The target is a ribosomal-protein-alanine N-acetyltransferase from Pseudomonadota. Its binding site spans helices, strands and loops, mixing hydrophobic side chains with many acidic ones.

Target sequence: MILETERLSLRPLAARDAERLFPLLNDPEVMAHWDVPEIDDPDLVRVIVEGQVAEADAGKAMHWTIHTLAGDEFLGACDLSEIDRWHKRAEIGFMLGRGAWGQGYALEAMRSVVGYAATLGLRRLSARTHLGNLRSDALLEKLGFEEEGLLRGHVLRDGEHRDCRLFGLLL

Starting binder, a helical minibinder of 67 residues: QSFSSRRLSGMGLRMLIYAYRFLQRRKRQRARDGDDDEEEEEEDERVMALVKEFLAQYDENYEDYLQ

Predicted structure:
């Protein structure tokens, strides 16, 4: 399902998009608040993307690449994951390349994804941020998410346990 | 609004677990079809080893994720 906004086209992820995504997954600033560090092996990124496509084919997730309508510029990716059709819930996520930051693209894309999730009959979305990622927290609040808790020591990265904030949105 | 971020414990961990599971499914499919693609199998094994290496940074009991 292609989603369109004022400035963006969100297109279903395809295996060939691994080449576009590698520079993002290889960037330590993009990956600073991810549970894993940046990925240096393009073959691992290719397999990650192939796995995401397979999950989407199985109905367990939906993954999009994000492009500008003007000029067809690749900006990043976003998703609905852990789709549970019985409990009618899913988790959201996104990433943008550094050149796309600061222009309201993440909020615009994710409003479209939240709206689409409602059309699927989902009743709840969840999201999790690393403690200290104030911009992602603010984005979630603008989307209508509310903080539901602190997940102490939730992530181990670089020998260091990191706390996360859990957010929820009722649709 | 300028944000880059992701959230991720599920996303980071899930993408590695799902990559590993995808490779396991592909291995089983090659066996079922009688497909003898040694180059693909060798590359898949290398990538599976990389996934295990990354997962070890999460949890010393990382193999529980690969069941």
């Amino acid at each position: 399902m292609i989603l369109e906004t004022e400035r963006l086209s969100l297109r279903p992820l395809a295996a060939r998009d691994a080449e576009r995504l590698f520079p993002l997954l290889n960037d330590p600033e993009v990956m600073a608040h991810w549970d894993v560090p940046e990925i240096d092996d393009p073959d691992l990124v290719r397999v990650i993307v192939e796995g995401q496509v397979a999950e989407a084919d199985a109905g367990k997730a939906m993954h999009w690449t994000i492009h500008t309508l003007a000029g067809d510029e690749f900006l990043g990716a976003c998703d609905l994951s852990e789709i549970d059709r019985w409990h009618k819930r899913a988790e959201i996520g996104f990433m943008l390349g550094r050149g796309a930051w600061g222009q309201g693209y993440a909020l615009e894309a994710m409003r479209s994804v939240v709206g689409y999730a409602a059309t699927l009959g989902l009743r709840r979305l969840s999201a999790r941020t690393h403690l200290g990622n104030l911009r992602s927290d603010a984005l979630l609040e603008k989307l209508g998410f509310e903080e539901e808790g602190l997940l102490r020591g939730h992530v181990l990265r670089d020998g260091e346990h990191r706390d996360c904030r859990l957010f929820g949105l009722l649709l | 609004q300028s944000f880059s971020s992701r959230r991720l414990s599920g996303m980071g961990l899930r993408m590695l677990i799902y990559a590993y599971r995808f490779l396991q499914r592909r291995k089983r499919q090659r066996a079922r079809d009688g497909d003898d693609d040694e180059e693909e199998e060798e590359e898949d094994e290398r990538v599976m080893a990389l996934v295990k290496e990354f997962l070890a940074q999460y949890d010393e009991n990382y193999e529980d994720y690969l069941q």

All structures here are computed, so every effect on binding is a prediction rather than a measurement. Each design makes its swaps in the running best, initially the starting binder. Residues belong to the binder unless identified as the target's.

What does Phe3Ile/Met11Pro do, in the first and second helices?

Result: Predicted binding is greatly improved, and both swaps enter the running best. Phe3 only grazes the target, and Ile3 makes no lasting contact. Pro11 keeps methionine's packing against target Trp34 but leaves target Gly93. The binder shifts, and the backbones of Gly12 and Leu13 gain hydrogen bonds to target Asp35. Proline often suits the start of a helix and may help position this turn, though neither swap is tested alone.

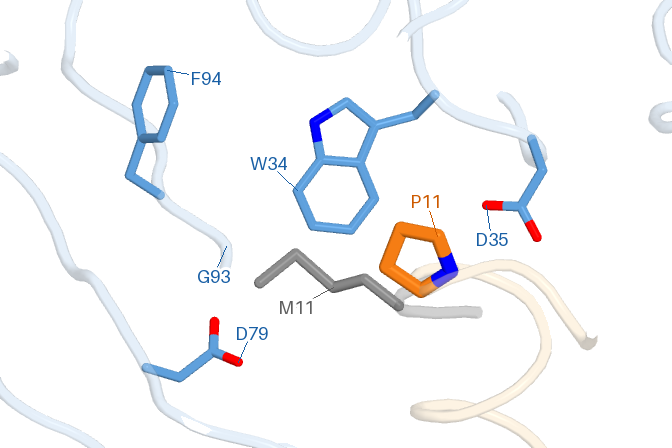
Met11Pro near target Trp34, Asp35 and Gly93, with the old side chain gray, the new one orange and target residues blue. Only one of the repeated predictions is pictured each time, with dashes for its possible hydrogen bonds; some don't hold up in repeat predictions, and the text doesn't count them.

How does Gly12Arg/Leu13Phe fare, early in the second helix?

Result: It is strongly disfavored by the calculation. Both positions lose their backbone hydrogen bonds to target Asp35. Arg12 merely brushes the target, while Phe13 rests on target Val36. The binder moves, parting Pro11 from target Trp34 and the Leu8 and Ser9 backbones from target Arg128. This turn may have little room for added bulk.

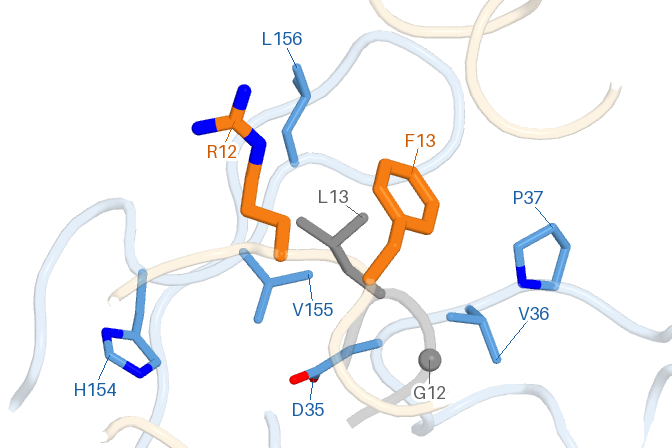
Gly12Arg/Leu13Phe near target Asp35, Val36 and His154, with the old binder overlaid on the new pose.

What follows from Gly12Ala/Leu23Met, both in the second helix?

Result: Predicted binding is sharply reduced. In the running best, Gly12 bonds to target Asp35 and Leu23 lies against target Val47. The variant cannot be placed reliably, so its contacts are unknown. Even a methyl group may crowd position 12, but Met23 could also be responsible.

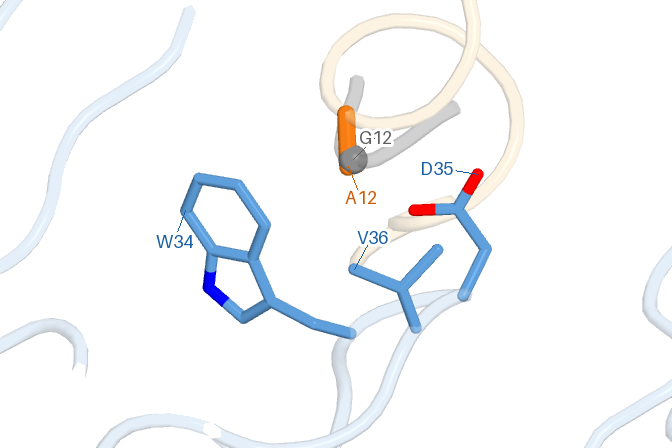
Gly12Ala overlaid on the earlier pose, beside target Trp34, Asp35 and Val36.

How does Arg26Tyr/Tyr58Ile, spanning the second and third helices, compare?

Result: The predicted effect is strongly negative. Tyr26 gives up arginine's salt bridge to target Glu50 and finds no stable partner, while position 58 moves from target Pro37 to target Val36. The salt bridge between Glu43 and target Arg46 also disappears. Lost charge pairing is a plausible cause.

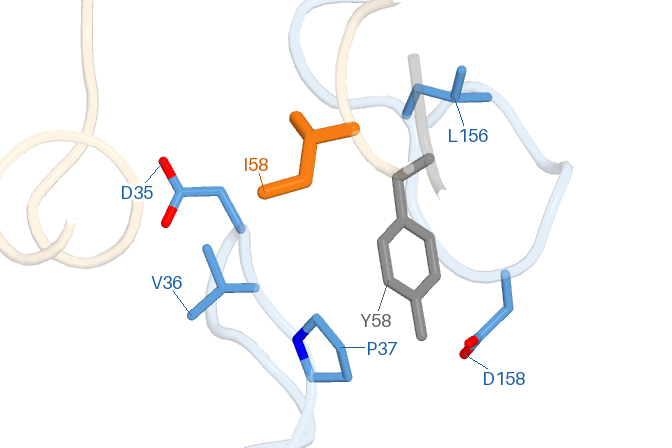
Tyr58Ile beside target Val36 and Pro37.

What happens with Gly12Arg/Glu43Gln, in the same two helices?

Result: It is predicted to diminish binding greatly. Arg12 lies against target Asp35 and hydrogen-bonds to the backbone of target His154, but positions 12 and 13 lose their backbone bonds to that aspartate. Gln43 removes a like-charge pairing with target Asp43, along with the salt bridge to target Arg46. Arginine's new contacts apparently cannot cover these losses.

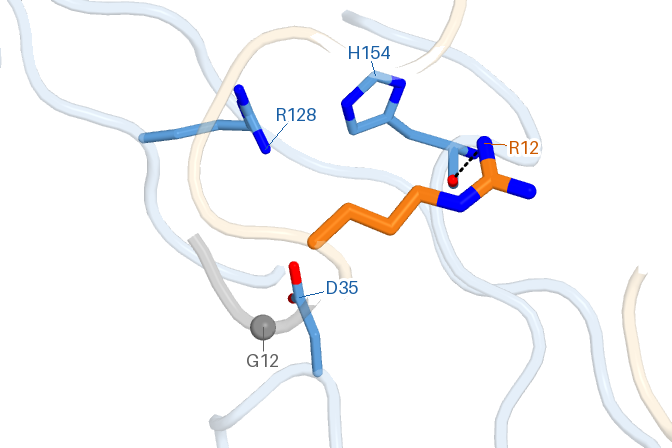
Gly12Arg near target Asp35, Arg128 and His154, with the old binder overlaid on the new pose.

What is the effect of Phe22Ile/Leu23His, midway along the second helix?

Result: The calculation heavily disfavors it. Phe22 normally covers target Glu50, Gly51 and Ala54, with Leu23 on target Val47. No dependable pose emerges for the variant. A flat ring may suit the surface left open by a glycine, and histidine is a more polar partner for valine than leucine is.

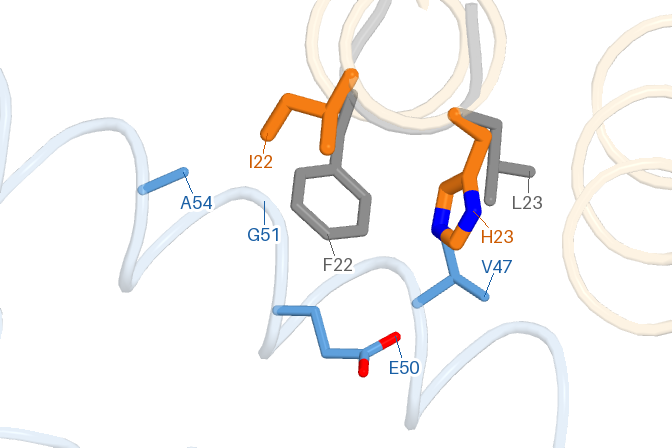
Phe22Ile/Leu23His overlaid on the earlier pose, facing target Val47, Glu50, Gly51 and Ala54.

How does Phe22Trp/Glu43His perform?

Result: Predicted binding is much reduced. Trp22 covers the same target residues as phenylalanine. His43 touches target Asp43 but lacks the salt bridge to target Arg46. That loss or the larger ring could matter, but the contacts do not clearly explain so large a drop.

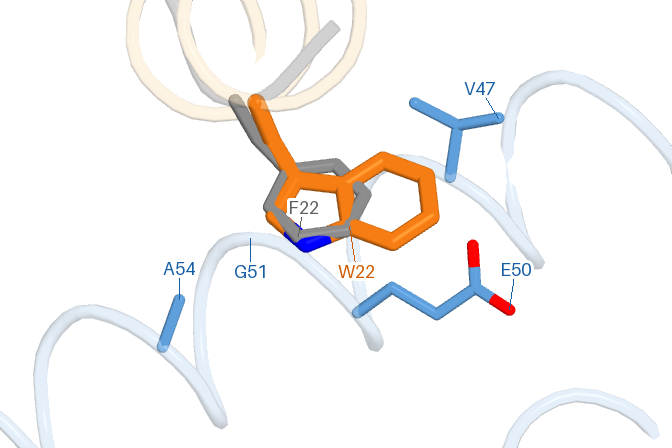
Phe22Trp against target Glu50, Gly51 and Ala54.

What comes of Arg14His/Ala19Lys, within the second helix?

Result: The predicted effect is large and negative. Arg14 ordinarily forms salt bridges with target Glu82 and Glu91 and a hydrogen bond with target Ser81, while Ala19 nestles against target Val47 and Ile48. The variant's placement is uncertain. Histidine, shorter and mostly neutral, probably serves the acidic patch poorly, and lysine may not fit alanine's hydrophobic niche.

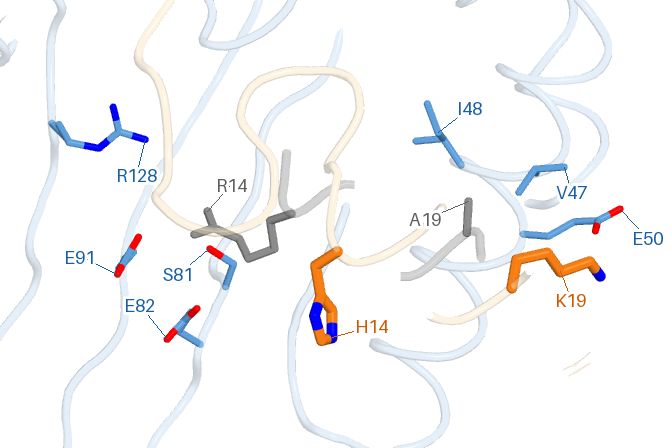
Arg14His/Ala19Lys with target Val47, Ile48, Glu82 and Glu91.

Where does Arg14Ser/Arg26Gln lead?

Result: It is predicted to diminish binding substantially. Neutral residues replace the arginines that pair with target Glu82, Glu91 and Glu50, and no trustworthy complex is obtained. This suggests that the site's acidic patches need positive partners, without showing which arginine matters more.

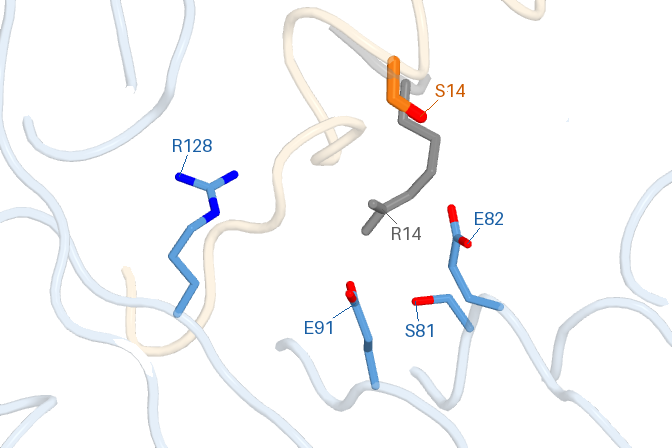
Arg14Ser near target Ser81, Glu82, Glu91 and Arg128.

What about Leu8Met/Phe22Arg, in a loop and the helix after it?

Result: This design is strongly disfavored by the calculation. Beforehand, the Leu8 backbone bonds to target Arg128 and His154, and Phe22 lies across the target helix. The new contacts cannot be assigned with confidence. Although target Glu50 is nearby, positive charge may be a poor substitute for the ring's packing.

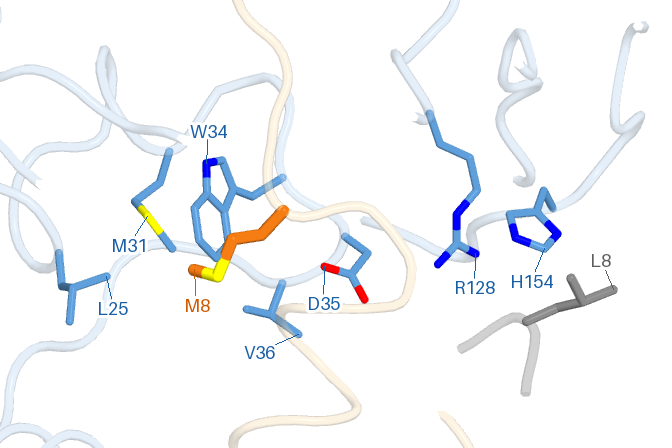
Leu8Met overlaid on the earlier pose, near target Trp34, Arg128 and His154.

How does the binder respond to Gly12Phe/Leu13Ala?

Result: Predicted binding is greatly reduced. In a shifted pose, Phe12 reaches target Leu25, Met31, Trp34, Val36 and Met95, while Ala13 has no persistent contact. The backbone bonds to target Asp35 vanish, as do those to target Arg128, and Arg14 trades target Glu91 for Glu55. Extra hydrophobic packing seems not to repay the disruption of this polar network.

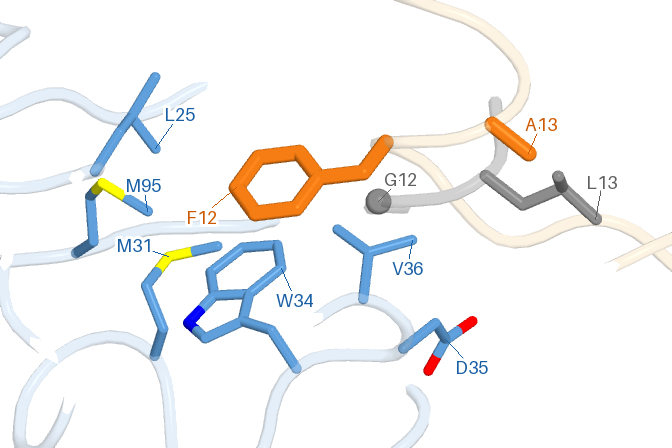
Gly12Phe/Leu13Ala among target Leu25, Met31, Trp34, Val36 and Met95.

What does Gly10His/Val47Trp do, in the loop and the third helix?

Result: The predicted effect is strongly negative. Where Gly10 makes only glancing contact, His10 meets target Asp35 and Val155 and hydrogen-bonds to target His154. Trp47 keeps valine's contacts with target Leu44 and Val47 and adds target Asp41 and Asp43. However, Leu8 and Ser9 lose their backbone bonds to target Arg128, which may outweigh the gains.

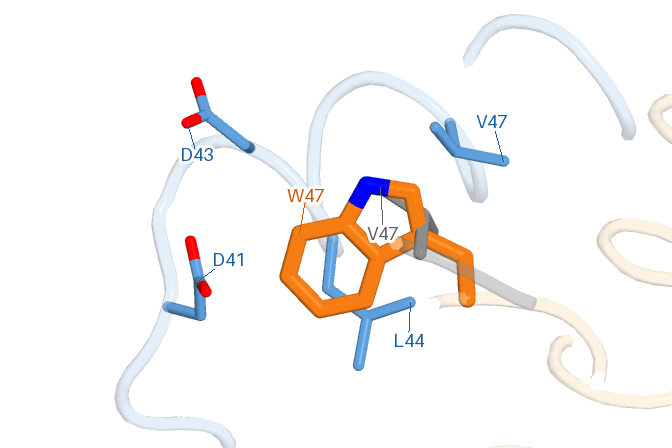
Binder Val47Trp beside target Asp41, Asp43, Leu44 and Val47.

How does Leu8Gly/Met15Phe turn out, in the loop and the second helix?

Result: It is predicted to diminish binding sharply. In the running best, Met15 fits among target Leu25, Trp34 and Ile48, and Leu8 bonds through its backbone. The variant has no reliable bound position. A rigid ring may fit less well than flexible methionine, and glycine may loosen the loop.

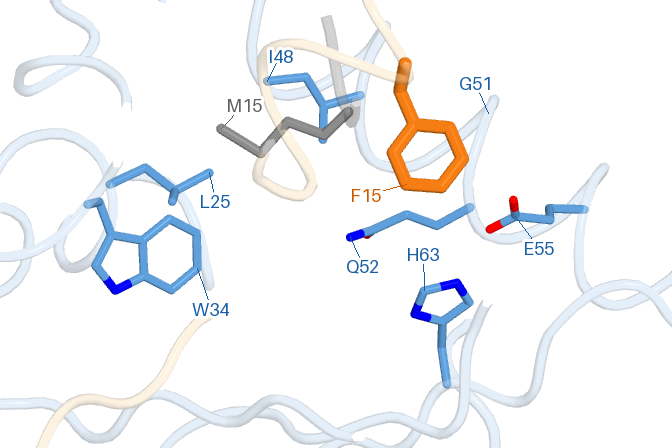
Met15Phe near target Leu25, Trp34 and Ile48.

What changes with Ala19Leu/Leu50Trp, in the second and third helices?

Result: The calculation disfavors it by a wide margin. Both swaps enlarge residues already in contact: Ala19 with target Val47 and Ile48, and Leu50 with target Asp41 and Leu44. The new pose is unresolved. Crowding is a reasonable guess, and would also fit the design containing Lys19.

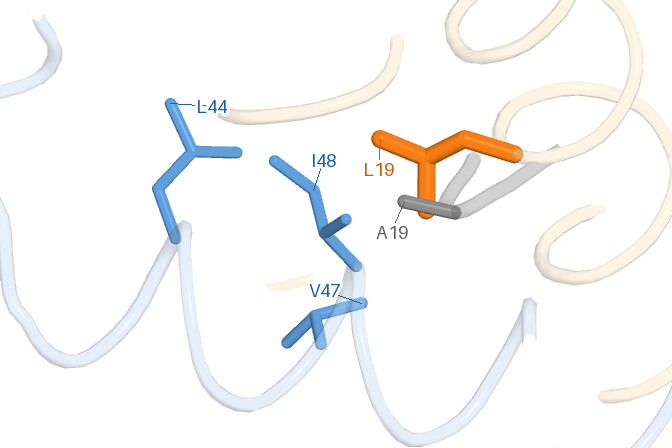
Ala19Leu facing target Leu44, Val47 and Ile48.

How does Arg14Glu/Tyr58Ser compare with the running best?

Result: Predicted binding is severely reduced. Glu14 puts negative charge where arginine pairs with target Glu82 and Glu91, and Ser58 removes the ring resting on target Pro37. Without a credible pose, repulsion remains an inference, though every design replacing Arg14 fares poorly.

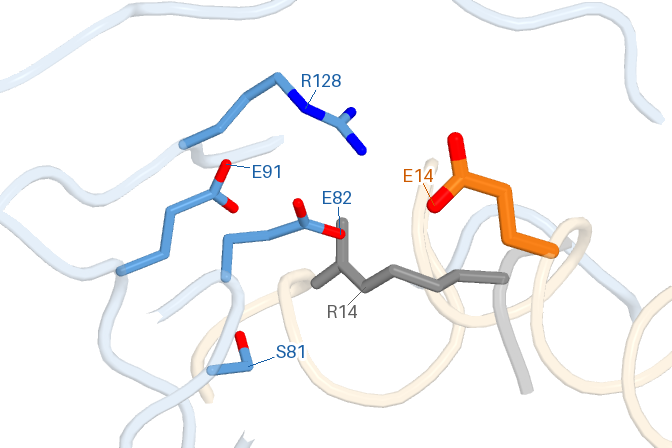
Arg14Glu beside target Ser81, Glu82, Glu91 and Arg128.

What happens with Glu43Asp/Leu50Met, both in the third helix?

Result: Predicted binding is essentially unchanged, and the running best stays. Met50 preserves leucine's contacts with target Asp41 and Leu44. The shorter Asp43 withdraws from both the attraction of target Arg46 and the repulsion of target Asp43, suggesting that this salt bridge is dispensable.

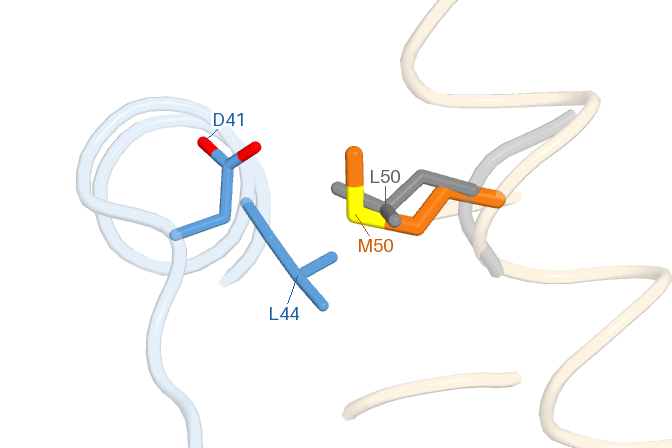
Leu50Met against target Asp41 and Leu44.

What is the effect of Leu13Ala/Tyr58Leu?

Result: It is predicted to boost binding, and both swaps join the running best. With Gly12 in place, Ala13 keeps the backbone bond to target Asp35, which needs no large side chain. Position 58 moves from target Pro37 to Val36. Ser9 gains a hydrogen bond to target Arg128 as Leu8 loses its own, and Tyr18 reaches target Gly51. Ile58 also touches target Val36 in a disfavored design, so that contact alone does not settle which swap helps.

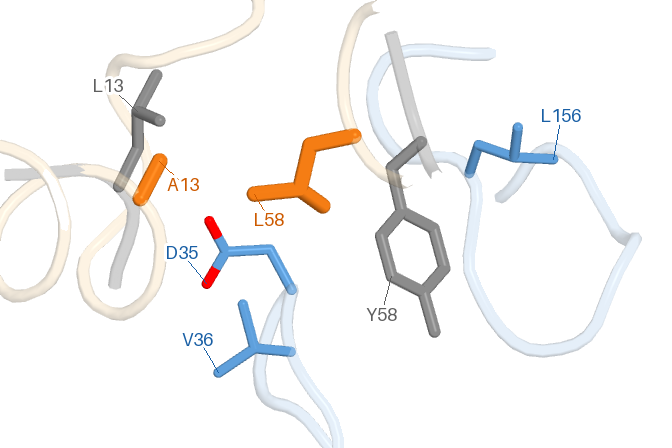
Leu13Ala/Tyr58Leu near target Asp35, Val36 and Leu156, with the old binder overlaid on the new pose.

The best design overall carries Phe3Ile/Met11Pro/Leu13Ala/Tyr58Leu. Its interface is modelled with confidence, and its predicted binding is greatly improved over the start.

Final sequence: QSISSRRLSGPGARMLIYAYRFLQRRKRQRARDGDDDEEEEEEDERVMALVKEFLAQLDENYEDYLQ

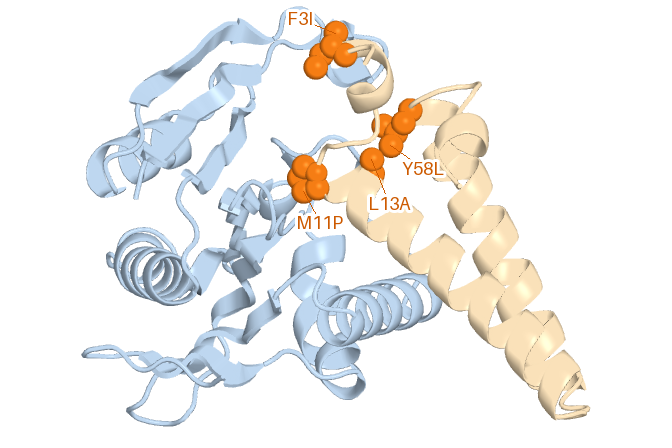
The final complex, with the target pale blue, the binder pale orange and side chains that differ from the start as orange spheres.

Against this target, the predictions favor a compact start to the second helix: Pro11 on target Trp34, glycine at 12, and the backbone of positions 12 and 13 bonded to target Asp35. Just before it, Ser9 holds target Arg128. They also favor arginine at 14 and 26, opposite target Glu91 and Glu50. Between these charges runs a hydrophobic face of flexible Met15, small Ala19, aromatic Tyr18 and Phe22, and Leu23. The third helix adds salt bridges from binder Arg46 to target Asp41 and Asp43, plus nonpolar packing from binder Val47, Leu50, Phe54 and Leu58, with methionine apparently tolerated at 50.

Because the swaps come in pairs, preferences at single positions remain inferences. Taken together, the predictions argue against adding a side chain at 12, removing positive charge at 14 or 26, enlarging Ala19, replacing Phe22, or gaining bulky contacts at the expense of the backbone hydrogen bonds around the start of the second helix.